Substitutions in an antibody Fv against a DUF11 domain-containing protein

The target is a DUF11 domain-containing protein from Limimaricola cinnabarinus.

Target sequence: MGTSEGTANEGFPGDRLSYRIEVINAGTEPVTDIAIFDRTPPYTALDAAPANPVALATGVTCNVATPAPAGYSGPLNWTCTGALSPGDHGSVVFVVEIVP

Starting Fv, with each chain numbered sequentially: VH: QVQLQQSGPGLVKPSQTLSLTCGISGDSISNTGAIWNWLRQSPSRGLEWLGRTFYLIRWHNDYAVSMKSRITINPDTSRNQFSLQLNSVTPEDTAVYYCAREAVIDPNKGFDVIDVWGRGTLVTVSS VL: QSVLTQPPSASGTPGQRVTISCSGSSSNIGALGANWYQQVPGKPPKLLIYYRDYRPSGVSDRFSGSKSGTSASLAISGLQSEDEADYYCEADDFILGGGVFGGGTKLTVL

In silico complex, binder last:
């Protein structure tokens, strides 16, 4: 099981950056109780509340565990229900704006 | 320069399988930064996303919910191409079929977008 | 049957500003906004706007995009005869798990 991020956080104020966190079950057993953690990078704030809920995969639904409206900076958490089958995958996305 | 070359028959009989192939030049099908899509377009439905294949640690497929029961998309790494198979076709499957690459076009932003399209293949489903 | 809703047609005269709307939901446009494509007859779609308001390299700044709530809008300023085409909105949908499209808008330049 792993995560990935988008491109580098270089940019100018007002630019938006998209971050995609990939989750992959590379094992042989279903994975339950998936939690996804990230945070907004320095000098950024959310451009919008992340999509909520997200269908991560068949039978796996994720919700943003803490309020994360536009303008928020800080930790991001998704709490997922269901079981991610062996070899299956999904992702969550958040977008930030670079702020002065 | 990335280019996509589509091939496959333009006429398919009802209940048969539609099969198309998309060859890739200027990129590798195994490029982890790329997602390989099939779409189609008809006058009555407009543009529809059908599904995709991509490599991240292993090969993955995602299919439109409406198509899941009939569709298969396969990568072919040895030929640097990917295929579409659509089973049990009806005249409602008549459309121009496109393959397309989806990738990040500005690495400083990280948004995946469809940036390269094949020329399209008209597939007519008729007796 | 399109997931996103667009008007079927729009028109304007050269030099005018025209807008094309696209209605979606919180699971698609409301999350990340819309992409916009131009399609000239006989050719594949061409990306004009992505993720609300970005233009790829080579696209004229006469094209602009915006989002309000769960709706997106494409604006074309300084309308030219070569802008006559079909325009499609598209967005990622986080419940359906793929791209969803509008039905297209045929723009006529009078």
């Amino acid at each position: 099981m792993g995560t990935s991020e988008g491109t580098a956080n270089e940019g100018f104020p007002g630019d938006r950056l998209s971050y995609r966190i990939e989750v992959i079950n590379a094992g042989t057993e279903p994975v339950t109780d998936i939690a996804i953690f990230d945070r907004t990078p320095p000098y950024t704030a959310l451009d919008a509340a992340p999509a909520n809920p997200v269908a991560l995969a068949t039978g796996v639904t994720c919700n943003v565990a803490t309020p994360a409206p536009a303008g928020y900076s800080g930790p991001l958490n998704w709490t997922c229900t269901g079981a991610l089958s062996p070899g299956d995958h999904g992702s969550v996305v958040f977008v930030v704006e670079i702020v002065p | 320069q990335v280019q996509l070359q589509q091939s496959g028959p333009g006429l398919v009989k009802p209940s048969q399988t539609l099969s198309l192939t998309c060859g890739i030049s200027g990129d590798s099908i195994s490029n982890t930064g790329a997602i390989w899509n099939w779409l189609r377009q008809s006058p009555s439905r407009g543009l529809e996303w059908l599904g995709r294949t991509f490599y991240l640690i292993r090969w993955h497929n995602d299919y439109a919910v409406s198509m899941k029961s009939r569709i298969t998309i396969n990568p072919d790494t040895s030929r640097n191409q990917f295929s579409l198979q659509l089973n049990s076709v009806t005249p409602e499957d008549t459309a121009v079929y496109y393959c397309a690459r989806e990738a990040v076009i500005d690495p400083n932003k990280g948004f995946d977008v469809i940036d390269v399209w094949g020329r399209g293949t008209l597939v007519t489903v008729s007796s | 049957q399109s997931v996103l809703t667009q008007p079927p047609s729009a028109s304007g005269t050269p030099g005018q500003r025209v807008t094309i709307s696209c209605s979606g939901s919180s699971s698609n446009i409301g999350a990340l906004g819309a992409n916009w494509y131009q399609q000239v007859p006989g050719k594949p779609p061409k990306l004009l706007i992505y993720y609300r308001d970005y233009r790829p390299s080579g696209v004229s700044d006469r094209f602009s995009g915006s989002k309000s709530g769960t709706s997106a809008s494409l604006a074309i300023s300084g309308l030219q005869s070569e802008d006559e085409a079909d325009y499609y909105c598209e967005a990622d949908d986080f419940i359906l798990g793929g791209g969803v499209f509008g039905g297209g808008t045929k723009l006529t330049v009078l």

All structures here, and all gains, losses and neutral effects, are computed rather than measured.

The first mutant combines VL D53S and VL F94L. D53 forms a salt bridge with target R16, while F94 lies against target A51 and V93 and makes a backbone hydrogen bond to A55. Predicted affinity decreases sharply. The mutant cannot be placed on the target reliably, so the loss of the charge, the ring or both could be responsible.

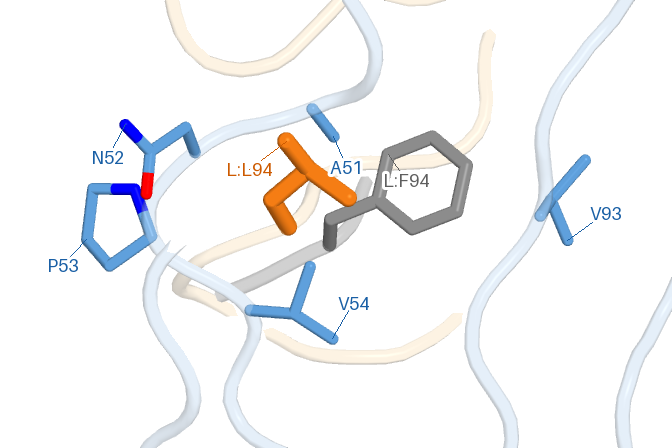
VL F94L, overlaid on the earlier pose near target A51, V54 and V93, with the old side chain gray, the new one orange and target residues blue. Throughout, dashed lines are the polar contacts of just the one model drawn; the text goes by what most predictions agree on, which may be fewer bonds.

VH F111Y adds a hydroxyl to a ring that rests on target R16, S18 and V95. This is predicted to be highly deleterious. Again the binding mode is uncertain, but the site may have no room or partner for a polar tip.

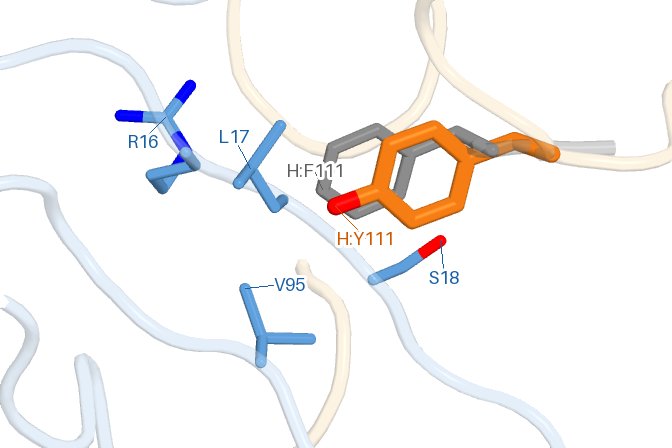
VH F111Y with target R16, L17, S18 and V95.

Next, VH N108S is paired with VL A31Y. N108 only grazes target E10, R16 and L17, and A31 touches target A51. The pair is predicted to be neutral, so the starting design remains the incumbent. Y31 also reaches target P50, and VL L32 meets V95, but VH D62 loses its hydrogen bond to H89 and VL F94 lets go of A55 and V93. Gains and losses may cancel.

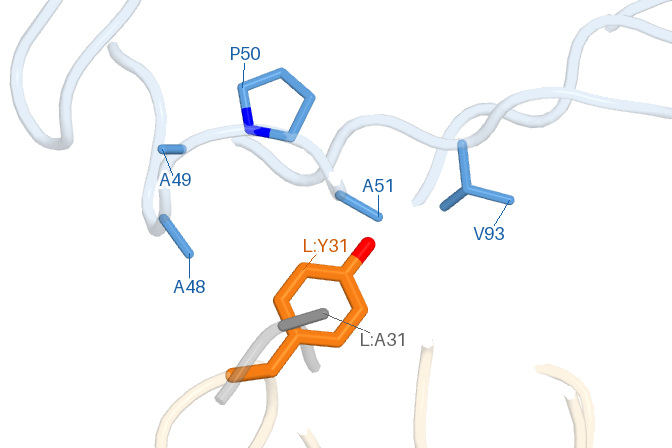
VL A31Y with target P50, A51 and V93.

VH G110R puts a long side chain on a CDR-H3 glycine that just brushes target S18. Predicted binding is stronger, and this mutant becomes the incumbent. R110 lies against target Y19, probably covering aromatic surface that glycine cannot reach.

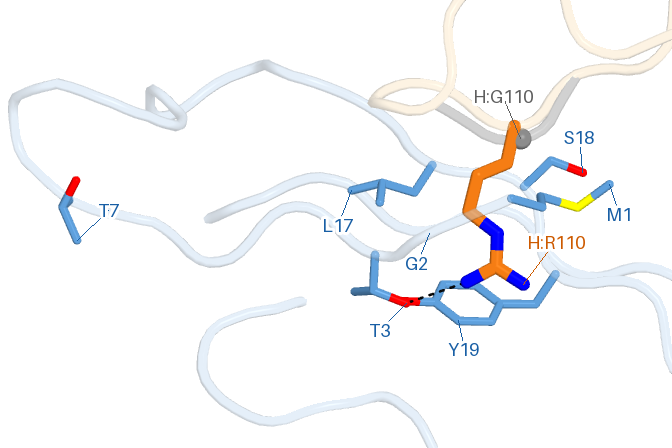
VH G110R with target L17, S18 and Y19.

The following mutant carries VH L56Y, VH D112E and VL F94Y. L56 contacts target E22 and I24, D112 pairs with target R20, and F94 holds A51 and the A55 backbone. Predicted affinity decreases. All these interactions survive, Y94 adds target V54 and V93, and VH F111 adds L17, so the contacts do not explain the loss.

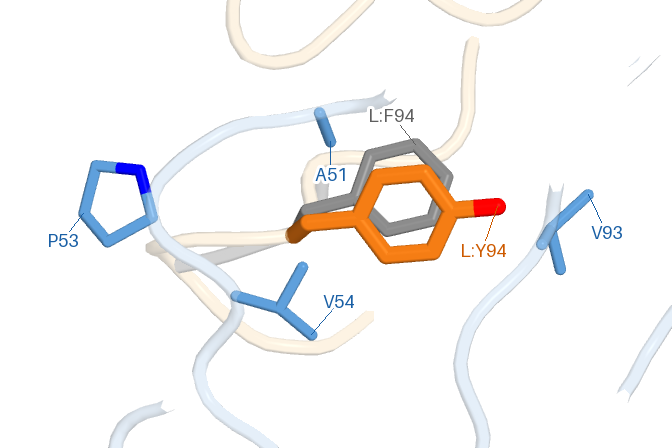
VL F94Y with target A51, V54 and V93.

VL R52P replaces an arginine that bridges to target D47 while sitting near the like-charged R16. It is predicted to be severely damaging. Proline touches R16, and VH R58 gains a hydrogen bond to the target G87 backbone, but the salt bridge is gone. That pairing probably outweighs the nearby repulsion, and proline may also strain CDR-L2.

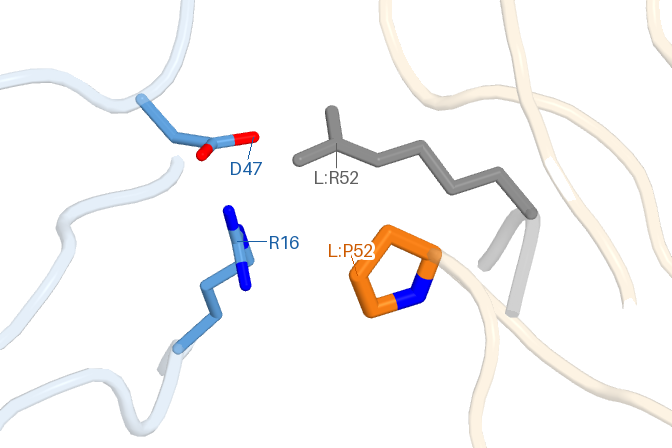
VL R52P with target R16 and D47.

VH F54Y and VH L56P alter CDR-H2, where F54 rests on target H89 and L56 on E22 and I24. Predicted binding is much weaker. Y54 makes only glancing contact and P56 nothing lasting, while VH I57 leaves target I24 and VH D112 loses its bridge to R20. The spread of losses suggests a distorted loop.

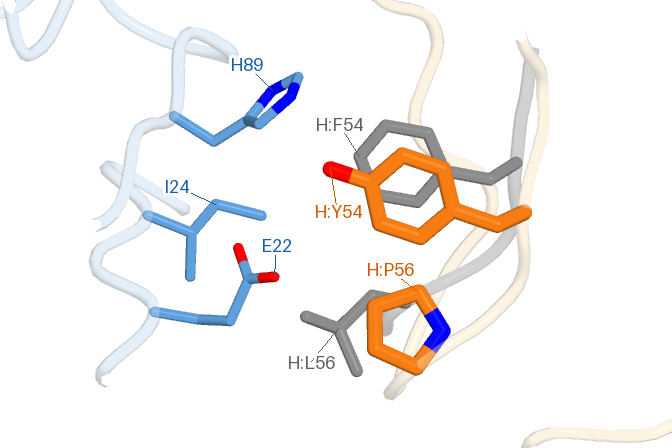
VH F54Y and L56P with target E22, I24 and H89.

VL D53N swaps the aspartate paired with target R16 for its amide. The change is predicted to be deleterious. Asparagine has nearly the same shape yet hardly reaches R16, which suggests that the charge matters and fits the earlier mutant containing D53S.

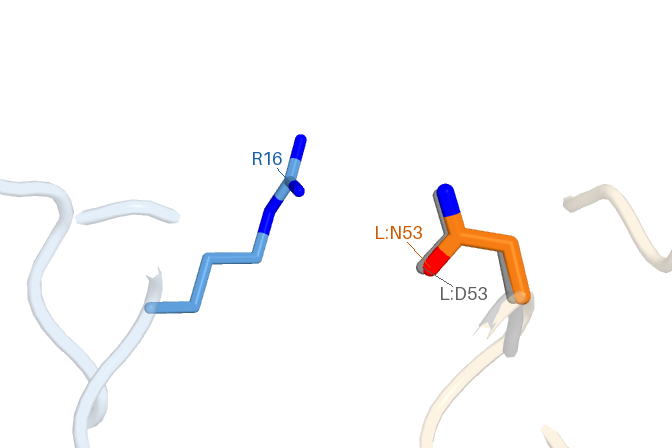
VL D53N with target R16.

VL Y51I removes a tyrosine that lies on target R16 and V95 and hydrogen bonds to D47. Predicted affinity decreases steeply. I51 makes just a backbone hydrogen bond to R16, and the Fv shifts, separating VH K109 from target S18 and VH R110 from Y19. The ring and hydroxyl seem to help position the whole binder.

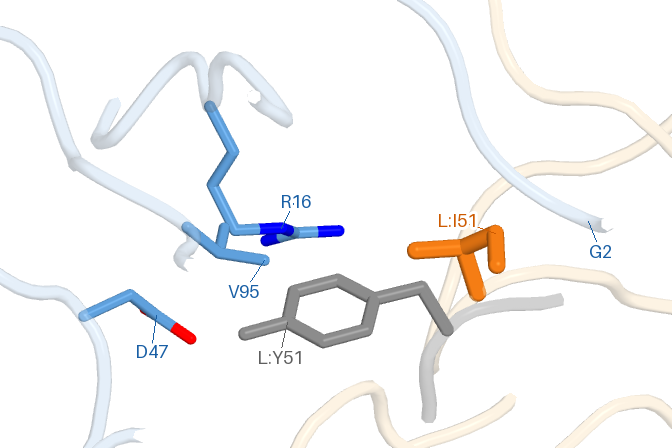
VL Y51I with target R16, D47 and V95.

VL G97K adds a side chain at a CDR-L3 position with no persistent target contact. It is predicted to be beneficial and joins VH G110R in the incumbent. The lysine runs along target L56 and hydrogen bonds to the backbones of L56 and H89, while VH F111 picks up L17. Its length likely lets the amine reach carbonyls previously out of range.

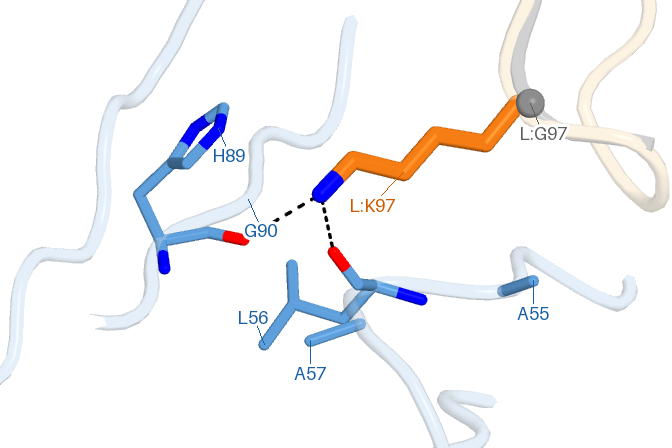
VL G97K with target A55, L56 and H89.

VH V104A trims a CDR-H3 residue that has no stable contact with the target. It is predicted to be tolerated, without displacing the incumbent. Alanine makes none either, so this side chain probably contributes little.

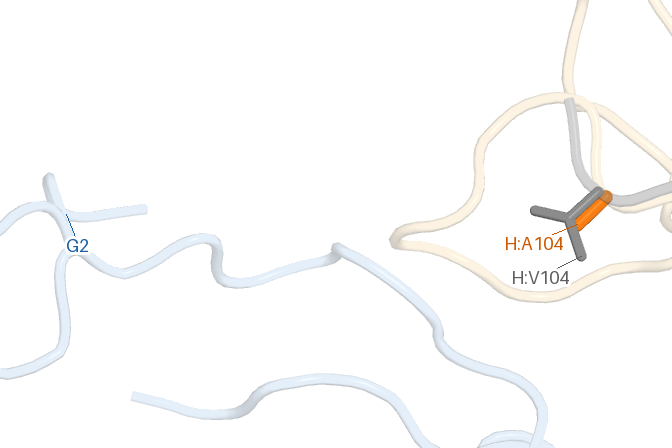
VH V104A near target G2.

VH F54Y now comes alone, changing the ring that rests on target H89. Predicted binding is weaker. Tyrosine hydrogen bonds to H89 in place of that packing. In neither Y54 mutant does the ring sit closely on the histidine, and a hydrogen bond apparently cannot compensate.

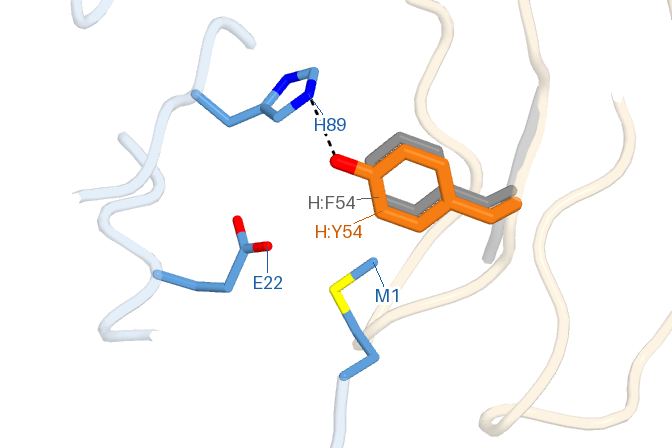
VH F54Y with target E22 and H89.

VL F94I replaces the ring covering target A51, V54 and V93. This is predicted to be very damaging. I94 keeps A51 and the backbone bond to A55 but misses both valines. Elsewhere in VL, A31 leaves target A51, I95 leaves P53, and K97 loses its hydrogen bond to L56. A broad, flat side chain probably seats this region better.

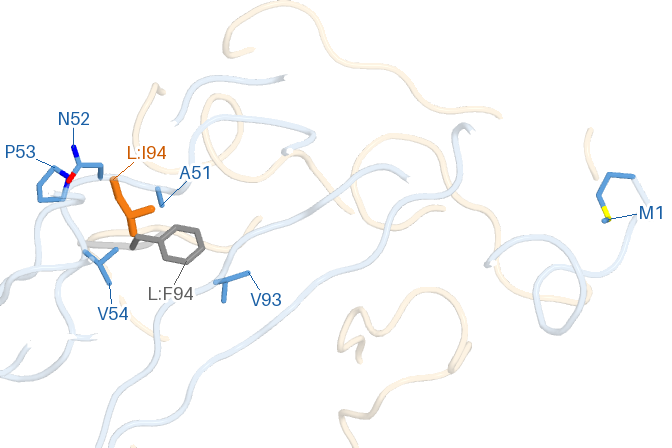
VL F94I with target A51, V54 and V93.

Another mutant combines VH R58S, N108D and F111W. R58 touches target G87, N108 skims R16 and L17, and F111 covers R16, L17, S18 and V95. Predicted affinity decreases greatly. S58 loses contact, D108 only skims L17, and W111 retains just S18 and V95. VH K109 also loses its backbone bond to target S18, and VL K97 its packing on L56. No single substitution can be blamed, though F111Y also hints that position 111 accepts little extra bulk.

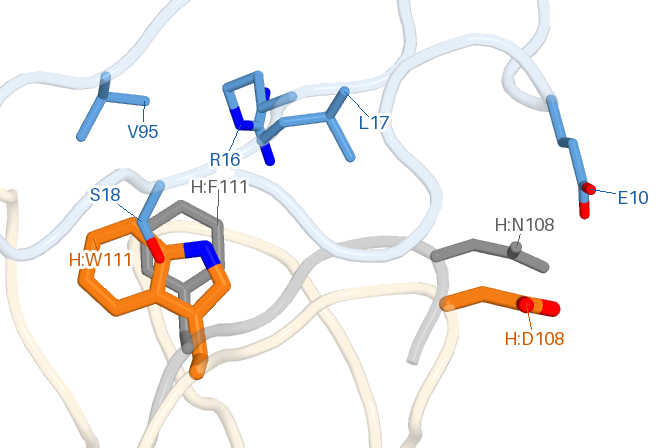
VH F111W and N108D with target R16, L17, S18 and V95.

VH I35K arrives with VH H60L. I35 has no regular target contact, whereas H60 sits against target I24 and H89. The pair is predicted to be advantageous, and both enter the incumbent. K35 bridges to target E22 despite the nearby R20, and L60 keeps the histidine's partners. VH N61 gains a backbone hydrogen bond to H89, and VL K97 touches A55. The new charge pair, a more hydrophobic neighbor for I24, or both may account for the gain.

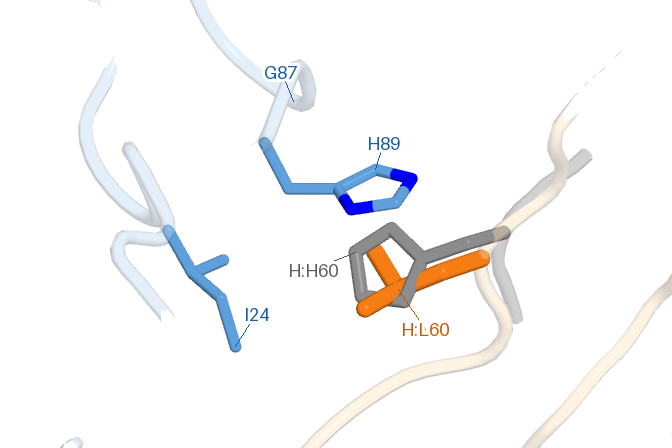
VH H60L with target I24, G87 and H89.

VL G99F places a ring on a CDR-L3 glycine that does not engage the target. Predicted affinity is essentially unchanged, and the incumbent stays. F99 finds no partner either, and VL K97 slips off target A55. Added bulk seems to offer little this far from the target.

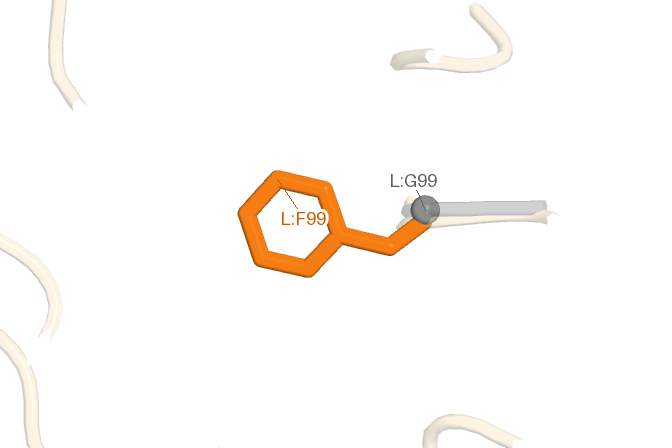
VL G99F, with no target residue close enough to draw.

VH N108K, VL R52K and VL D92E are then made together. N108 lightly touches target E10, R16 and L17, R52 bridges to D47, and D92 scarcely reaches R20. Predicted affinity increases, and all three are kept. K108 remains peripheral, K52 preserves the D47 bridge while lying near R16, and the longer E92 forms a salt bridge with R20. VH R58 meets target G87 and VH R110 gains a backbone bond to S18, though VL K97 leaves A55. The new bridge is a plausible contributor, but its effect is not isolated.

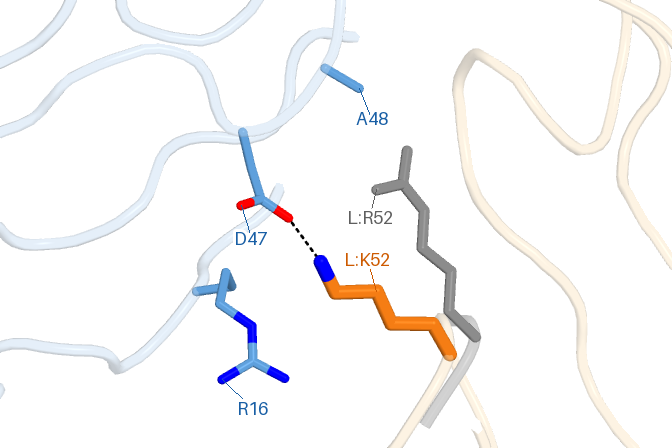
VL R52K with target R16, D47 and A48.

This incumbent is the best design overall, with much stronger predicted binding than the start and a confidently modelled interface. It carries VH I35K, H60L, N108K and G110R, plus VL R52K, D92E and G97K.

Final Fv: VH: QVQLQQSGPGLVKPSQTLSLTCGISGDSISNTGAKWNWLRQSPSRGLEWLGRTFYLIRWLNDYAVSMKSRITINPDTSRNQFSLQLNSVTPEDTAVYYCAREAVIDPKKRFDVIDVWGRGTLVTVSS VL: QSVLTQPPSASGTPGQRVTISCSGSSSNIGALGANWYQQVPGKPPKLLIYYKDYRPSGVSDRFSGSKSGTSASLAISGLQSEDEADYYCEAEDFILKGGVFGGGTKLTVL

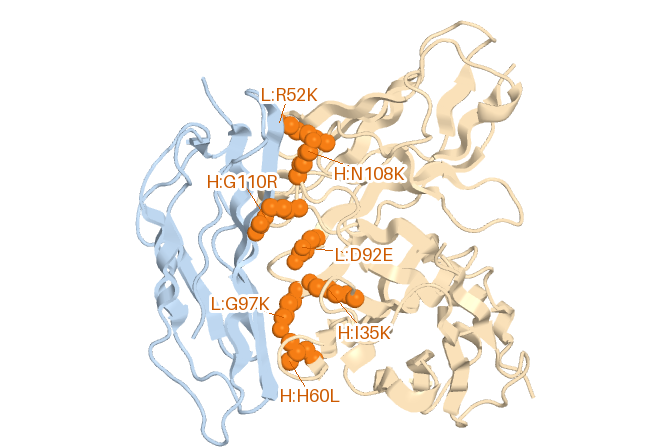
The final complex, with the target pale blue, the binder pale orange and side chains that differ from the start as orange spheres.

For this target, the predictions favor matching its exposed charges: aspartate at VL 53 for target R16, a basic residue at VL 52 for D47, and acids at VH 112 and probably VL 92 for R20. They favor phenylalanine at VH 111 over target R16 to S18 and V95, at VH 54 against H89, and at VL 94 over A51, V54 and V93, along with tyrosine at VL 51. Leucines at VH 56 and 60 appear to suit target I24, though neither is tested alone.

The clearest predicted gains come from long basic side chains replacing glycines within reach of the target: arginine at VH 110 for target Y19, and lysine at VL 97 for the L56 and H89 backbones. The case for VH K35 is less certain, since its bridge to target E22 is absent from the final model. The predictions argue against adding hydroxyls to VH F54 or F111, making VL Y51 or F94 aliphatic, neutralizing VL D53, and putting proline at VL 52 or, less certainly, VH 56.